The surface covered by this nanobody lay across several strands of its target, a DUF4783 domain-containing protein from Hymenobacter, and extended to a helix and nearby loops. It mixed aromatic and aliphatic side chains with charged ones. All structures here were generated by a model, and their effects on binding were computed, with nothing measured.

Target sequence: MKNLLLLFVLLPSFGAWAQVPSKLEEEKAKQAVRADIEKRASARRMIYQPGEFQTSLYANTEQKADLAGSIVVVHSFQVKDSTDVRRPYQVSYLVTAAGQVYVQEVVTPRR

Starting nanobody: QVQLQESGGGLVQPGGSLRLSCAASGTTVSSSNMGWYRQAPGKERELVASILRGGLILYAESVEGRFTISRDNVKNTLYLQMNSLKPEDTAMYYCRDFGSGSWGQGTQVTVSS

Backbone model:
């Protein structure tokens, strides 16, 4: 028969799908990163232009409770300064479930 | 070849201030992506502040409002002004040039009562 309640039978095991962020978690993390960069760029009269995002779950190998459910966001973007020069960046962020944003690494683009 | 030399660490009481310096050679600080990392014993190295080519500045939330990254083009030196220091700021602090991937040797900051 059809299991229209879609209980535990139709859902993947929790462990299997927990290796990728949900669409809601992903969009919240991207928003937090955009907001942080926008604030920083505006503070220096620069114009932020977002590019691509790549998201994944943080491995949390030390099993710190405040980092549970954190999302790694690798973000490519440009910033235009007051002389109209555009510069590309790629930055890796850690976004906690609480929405705190940490810069992990600045990746230097080739060029 | 890029070489980075940190200085300015030391022992300070909570609430105190220190200014770290990173003298650079083989790169131009004003046109480079550079940052300060710290590593406490038993913890991963974390980025606390960066100043990117073109002047974009990024801070870790834990140091926001207390630390200020800057650079001096004449001295070709990167700085980290650390105010309102807390015991949890105790770490080895490293300067990094992101373009070359080079690290400095580190300078120890110890905040204890």

Residues are numbered sequentially along each chain, without an antibody numbering scheme. In the starting model, the binder's CDR2 loop lay against Arg40 and Arg44 on the target's helix and against Phe77, Arg87, Tyr89 and Val103 on its strands. CDR1 and CDR3 met target Val106, while framework residues touched the same strand and its Glu105. Each step made one swap in the current lead, the best design up to that point, and was compared with it.

## Step 1: L56F

The CDR2 swap L56F was predicted to be deleterious. The binder's Leu56 had rested against target Arg40 and Phe77, and with phenylalanine the model could not place the binder reliably. The rigid ring may have fitted poorly between helix and strand. The starting design remained the current lead.

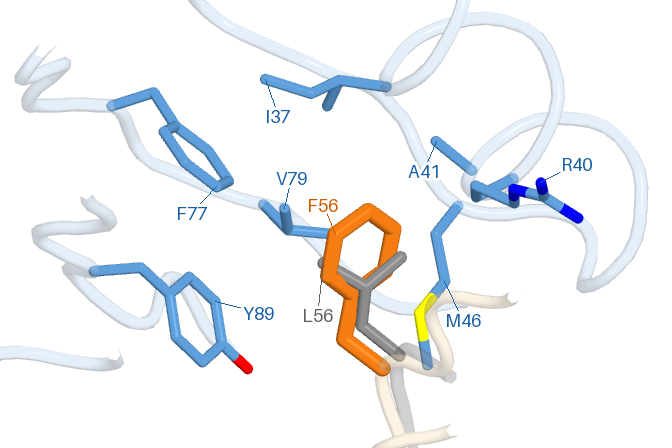
L56F near target Arg40 and Phe77, with the old side chain in gray, the new one in orange and target residues in blue. Here and below, any dashes link polar atoms that lie close in one sampled model; some don't hold up in repeat predictions, and the text doesn't count them.

## Step 2: F98D

In CDR3, F98D gave a large predicted loss and was dropped. The binder's Phe98 had covered target Val106 and made a backbone hydrogen bond to Thr108. The variant's pose was uncertain, but aspartate would remove a nonpolar cover and bring a negative charge near target Glu105, either of which could explain the result.

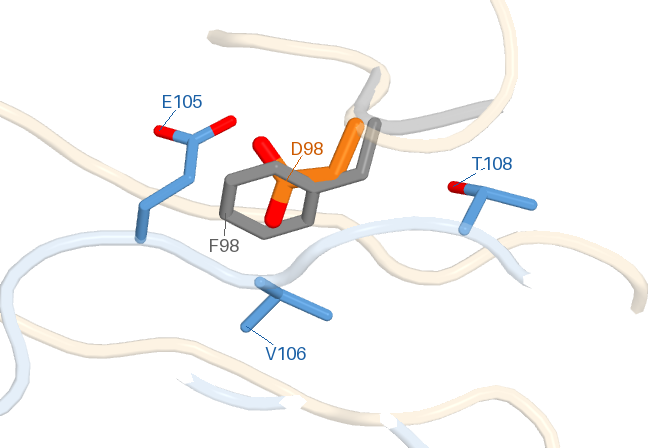
F98D laid onto the earlier design's pose, near target Glu105, Val106 and Thr108.

## Step 3: R53K

R53K, in CDR2, was predicted to be neutral, so the lead was unchanged. Lysine lost the packing that the binder's Arg53 had against target Arg87, but kept the backbone hydrogen bond to Tyr89. It also left a positive charge beside Arg87. The lost packing apparently mattered little, and the effect of removing the charge went untested.

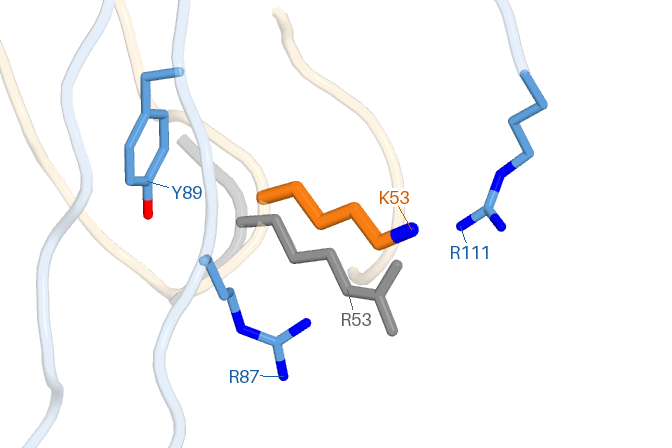
R53K beside target Arg87 and Tyr89.

## Step 4: G99S

The CDR3 swap G99S made no appreciable predicted difference and was not kept. Like the binder's Gly99, serine only grazed target Thr108, suggesting a position at the rim of the interface. Elsewhere, binder Leu58 picked up a contact with target Val91, to no evident benefit.

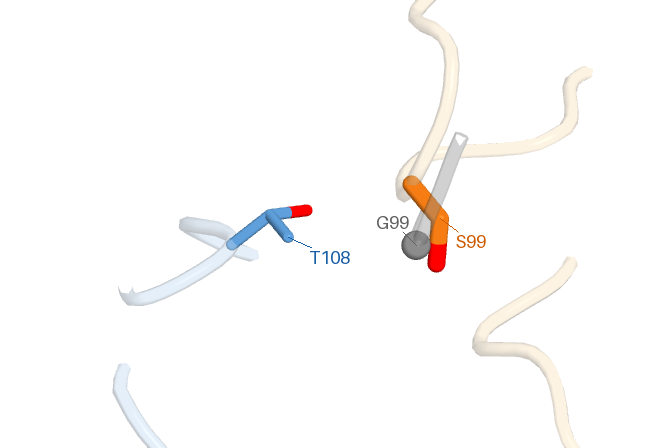
G99S next to target Thr108.

## Step 5: N33Q

N33Q, in CDR1, was predicted to be deleterious, though with some doubt, and was set aside. The binder's Asn33 had touched target Val106, whereas glutamine, one methylene longer, met Tyr89 instead. Binder Glu61 also came near the like charge of target Asp66. The extra length may have been awkward here, but the contacts did not establish a cause.

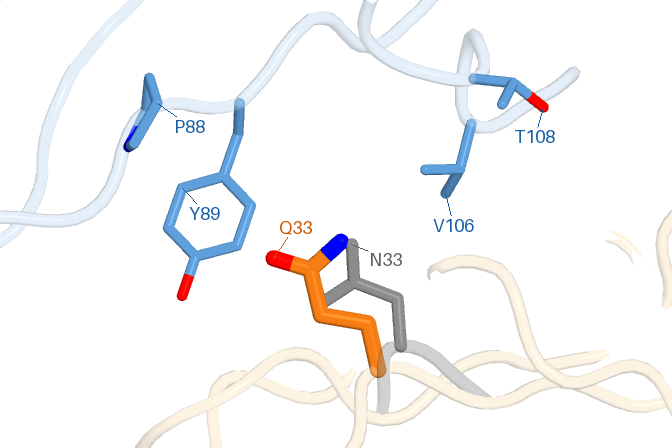
N33Q with target Tyr89 and Val106.

## Step 6: L56R

A large predicted loss followed L56R in CDR2, and the lead stood. The binder's leucine had offered a nonpolar surface to target Phe77 and Arg40, while the arginine variant had no dependable pose. A positive charge near Arg40 was probably unwelcome. Since uncharged phenylalanine had also done worse, shape likely mattered too.

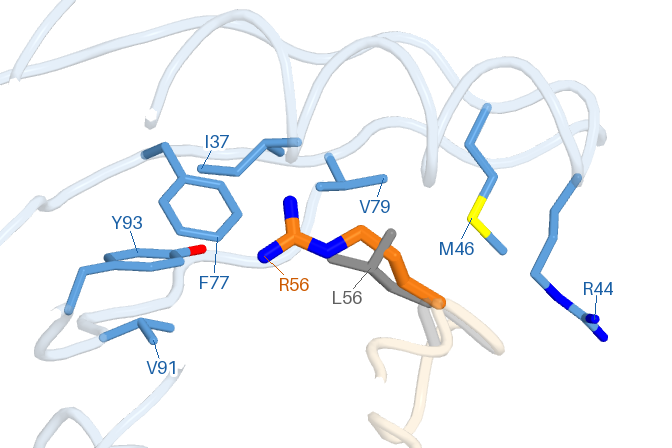
L56R laid onto the earlier design's pose, near target Arg44, Met46 and Phe77.

## Step 7: L52V

Shortening a CDR2 side chain with L52V was predicted to be strongly deleterious, and the swap was discarded. The binder's Leu52 had spanned target Tyr89 and Val106. The variant's placement was unreliable, but valine, which branches closer to the backbone, plausibly could not fill the same space.

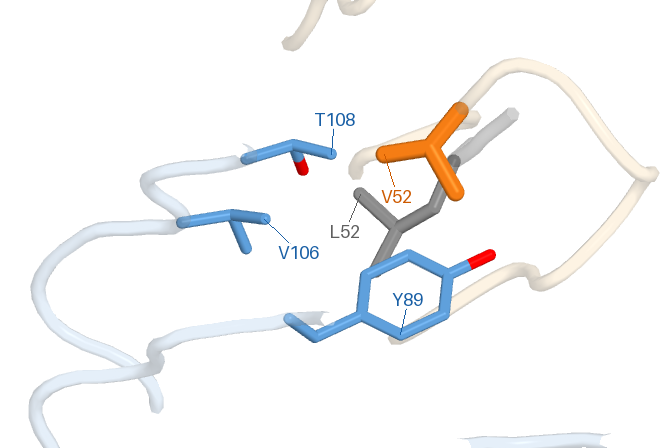
L52V near target Tyr89 and Val106.

## Step 8: L58V

L58V, also in CDR2, brought a large predicted loss and was not adopted. The binder's Leu58 had lain against target Arg40 on the helix and Val103 on a strand. With valine, the model settled on no clear binding arrangement. Nonpolar character alone seemed insufficient without leucine's reach.

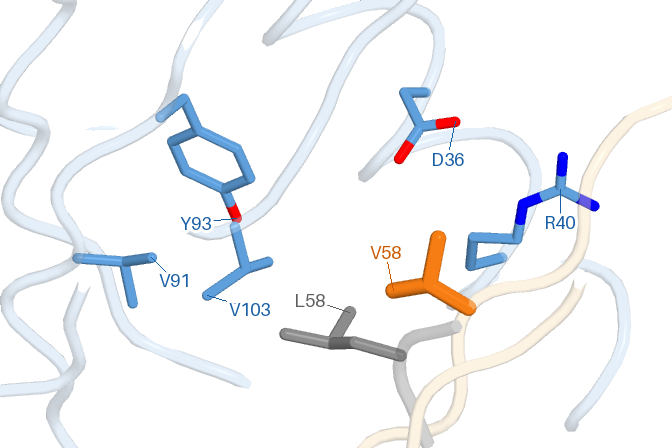
L58V among target Arg40, Val91, Tyr93 and Val103.

## Step 9: L58D

At the same position, L58D was predicted to be strongly deleterious, leaving the lead as it was. Leucine's contacts with target Arg40 and Val103 gave way to an uncertain pose. Aspartate might have paired with Arg40, but burying its charge among nonpolar groups would be costly. Both replacements were shorter than leucine, consistent with a need to fill this space.

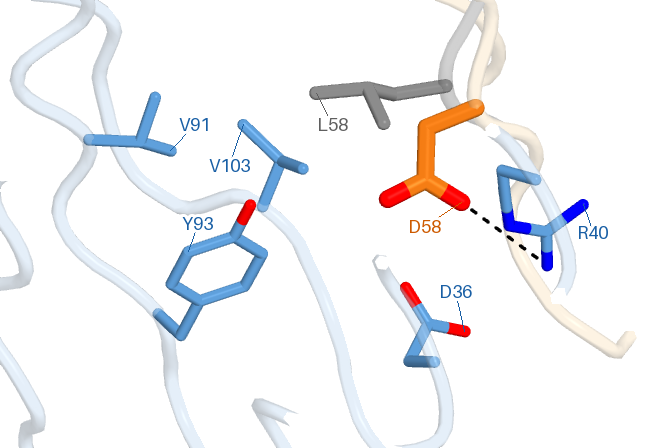
L58D with target Asp36, Arg40 and Val103.

## Step 10: G99T

The prediction for G99T in CDR3 was neutral, and glycine was retained. Threonine brushed target Thr108, as the binder's Gly99 had, and also lightly touched Arg111. Together with the serine result, this suggested that small polar side chains had room here but little to grip.

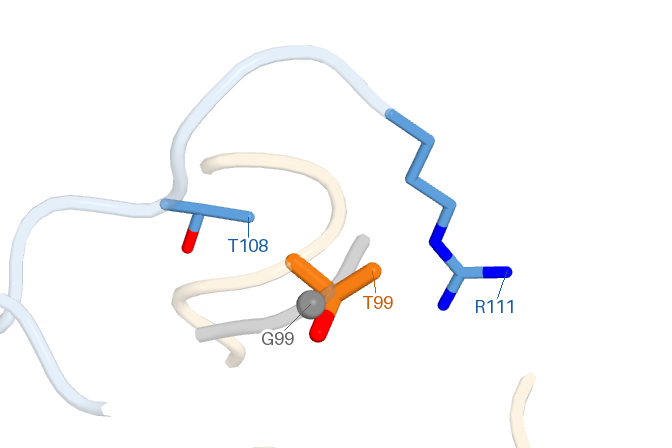
G99T beside target Thr108 and Arg111.

## Step 11: L56K

L56K produced a large predicted loss and was dropped. The binder's CDR2 leucine had contacted target Arg40 and Phe77, and the lysine variant could not be positioned with confidence. Both positive replacements had now fared worse than their parent by a wide margin, as might be expected of a partly nonpolar site flanked by target arginines.

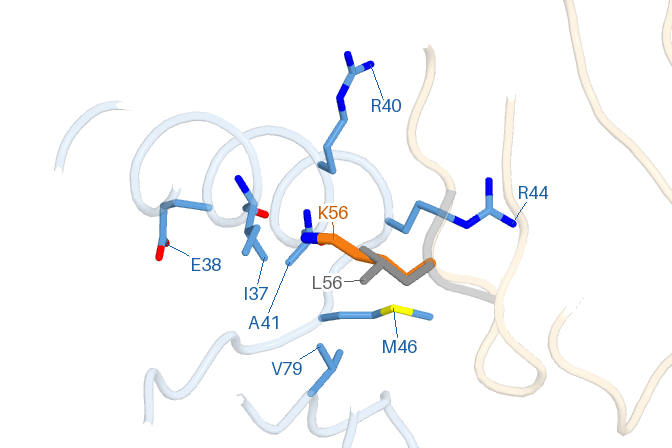
L56K laid onto the earlier design's pose, near target Arg40, Arg44 and Met46.

## Step 12: G55Y

The CDR2 swap G55Y was predicted to be strongly beneficial. The binder's Gly55 had offered only a backbone hydrogen bond to target Arg44. That bond disappeared, but tyrosine nestled against Arg44, Met46, Val79 and Tyr89, and hydrogen-bonded to Tyr89. Its ring probably filled a largely nonpolar hollow between helix and strands that glycine had left empty.

Elsewhere, binder Leu58 gained contact with target Tyr93, and binder Glu61 approached the like-charged Asp66. This variant became the current lead, carrying Tyr55 forward.

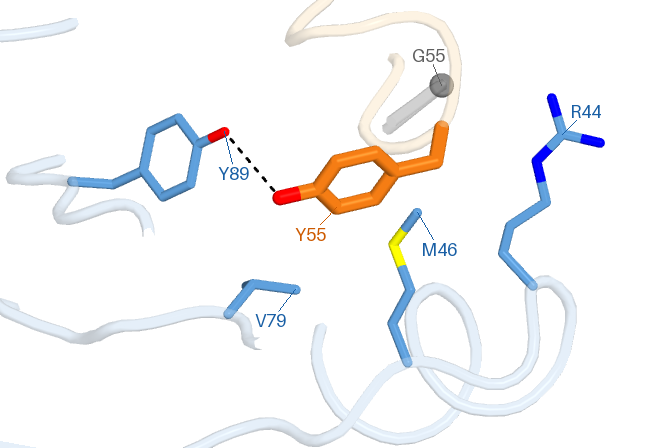
G55Y among target Arg44, Met46, Val79 and Tyr89, with the old binder laid onto the new pose.

## Step 13: L56F

Made this time beside Tyr55, L56F gave a large predicted loss and was not kept. The binder's Leu56 still lay against target Arg40 and Phe77, and phenylalanine again left the pose in doubt. An aromatic ring had been favored one position away, but this site seemed to require leucine's more compact shape.

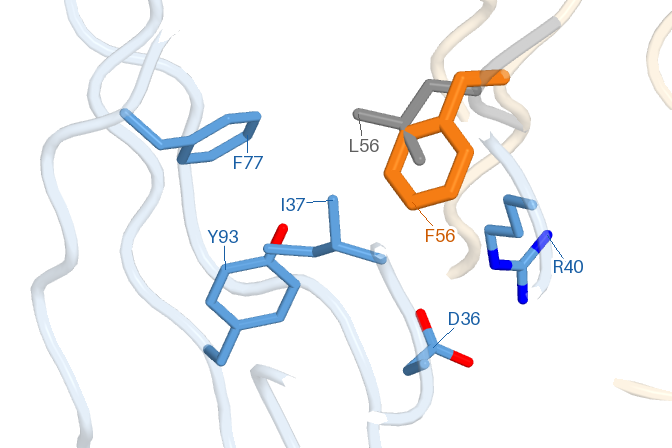
L56F laid onto the earlier design's pose, near target Arg40, Phe77 and Tyr93.

## Step 14: Y59V

Y59V, in CDR2, was predicted to be strongly deleterious, so tyrosine stayed. In the current lead, the binder's Tyr59 made a backbone-to-backbone hydrogen bond with target Val103. The variant had no trustworthy pose. Valine could in principle make the same bond, so the contacts did not explain the loss. The ring may have supported the binder's own local structure.

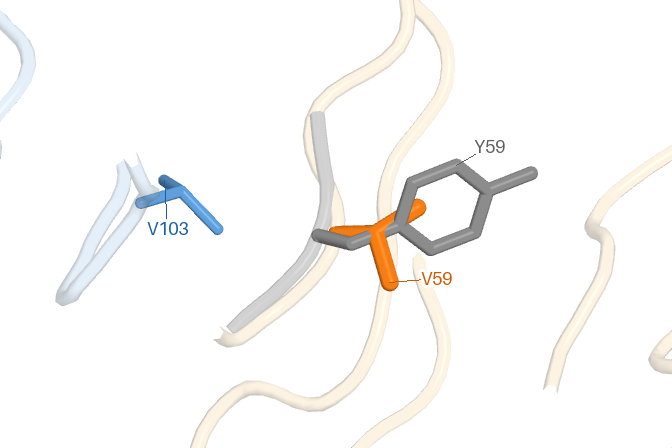
Y59V laid onto the earlier design's pose, near target Val103.

## Step 15: N33M

For N33M in CDR1, the prediction was a large loss, and the lead was unchanged. The binder's Asn33 now made only a glancing contact with target Tyr89, yet methionine left the model unsure of the pose. Glutamine and methionine are both longer than asparagine, so limited room could account for both results.

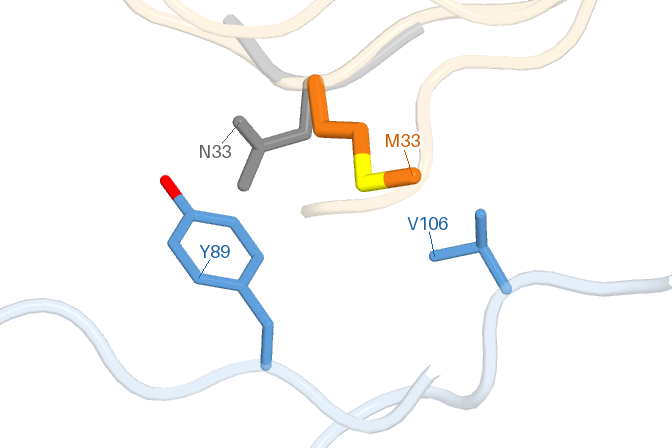
N33M laid onto the earlier design's pose, near target Tyr89 and Val106.

## Step 16: L52F

Enlarging a CDR2 side chain with L52F was predicted to be strongly deleterious, and leucine was kept. The binder's Leu52 sat against target Tyr89 in the current lead, while the variant could not be placed reliably. With both smaller valine and larger phenylalanine disfavored, this position appeared to need a close match in size and shape.

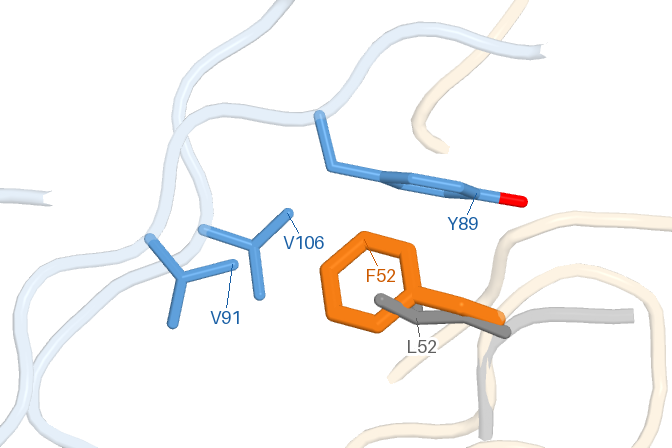
L52F laid onto the earlier design's pose, near target Tyr89, Val91 and Val106.

## Step 17: Y55W

Y55W, in CDR2, yielded a large predicted gain and became the current lead. Tryptophan kept the tyrosine's contacts with target Arg44, Met46, Val79 and Tyr89, including a hydrogen bond to Tyr89, and also reached Arg40 and Ala41 on the helix. The broader indole ring probably filled the hollow more completely. Meanwhile, binder Leu52 regained contact with target Val106, and binder Leu56 lost its contact with Arg40.

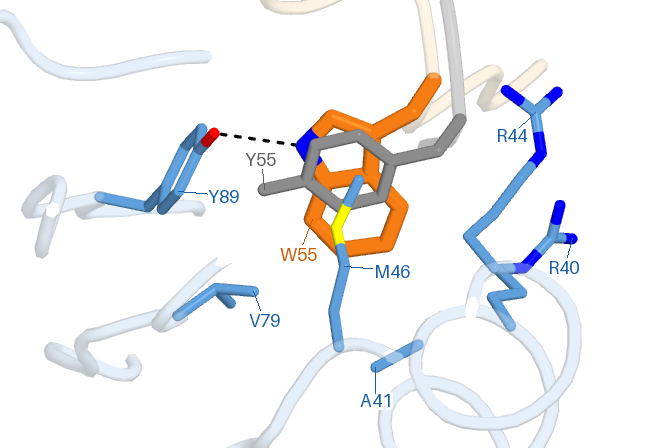
Y55W surrounded by target Arg40, Ala41, Arg44, Met46, Val79 and Tyr89.

## The resulting design

The best design overall differed from the start only by G55W, reached by way of tyrosine. It was predicted to bind far better than the starting nanobody, and its interface was modelled with confidence.

Final nanobody: QVQLQESGGGLVQPGGSLRLSCAASGTTVSSSNMGWYRQAPGKERELVASILRGWLILYAESVEGRFTISRDNVKNTLYLQMNSLKPEDTAMYYCRDFGSGSWGQGTQVTVSS

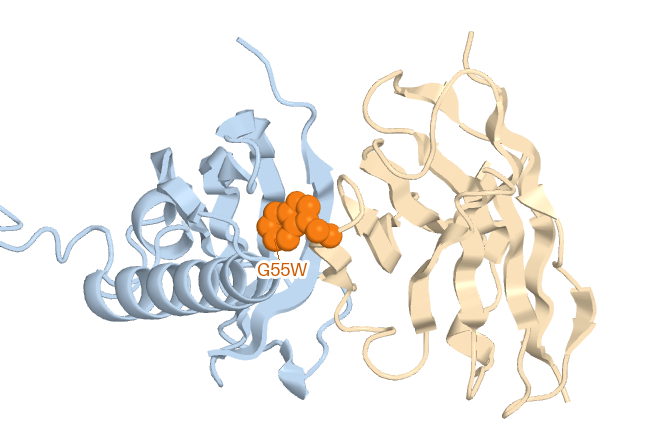
The whole final complex, with the target in pale blue, the binder in pale orange and the changed side chain, Trp55, as orange spheres.

## What this target wants from a binder

Above all, the predictions favored a large aromatic side chain at binder position 55, between the target's helix and Met46, Val79 and Tyr89. Tryptophan did best, and both rings tried could also hydrogen-bond to Tyr89.

Around it, they favored leucine at binder position 52 against target Tyr89 and Val106, at 56 against Phe77, and at 58 against Tyr93 and Val103. They also favored keeping the binder's Phe98 over target Val106, Tyr59 with its backbone paired to Val103, and the short Asn33. The final model included a hydrogen bond from binder Tyr37 to target Glu105 and salt bridges from binder Lys43 and Glu61 to target Glu62 and Lys64, respectively, though no swap tested these.

The predictions argued against positive charge or phenylalanine at binder position 56, aspartate at 58 or 98, valine at 52, 58 or 59, phenylalanine at 52, and longer side chains at 33. Lysine at 53 and small polar residues at 99 were tolerated without benefit. The predicted gains came from filling an unoccupied hollow while leaving the neighboring leucines in place.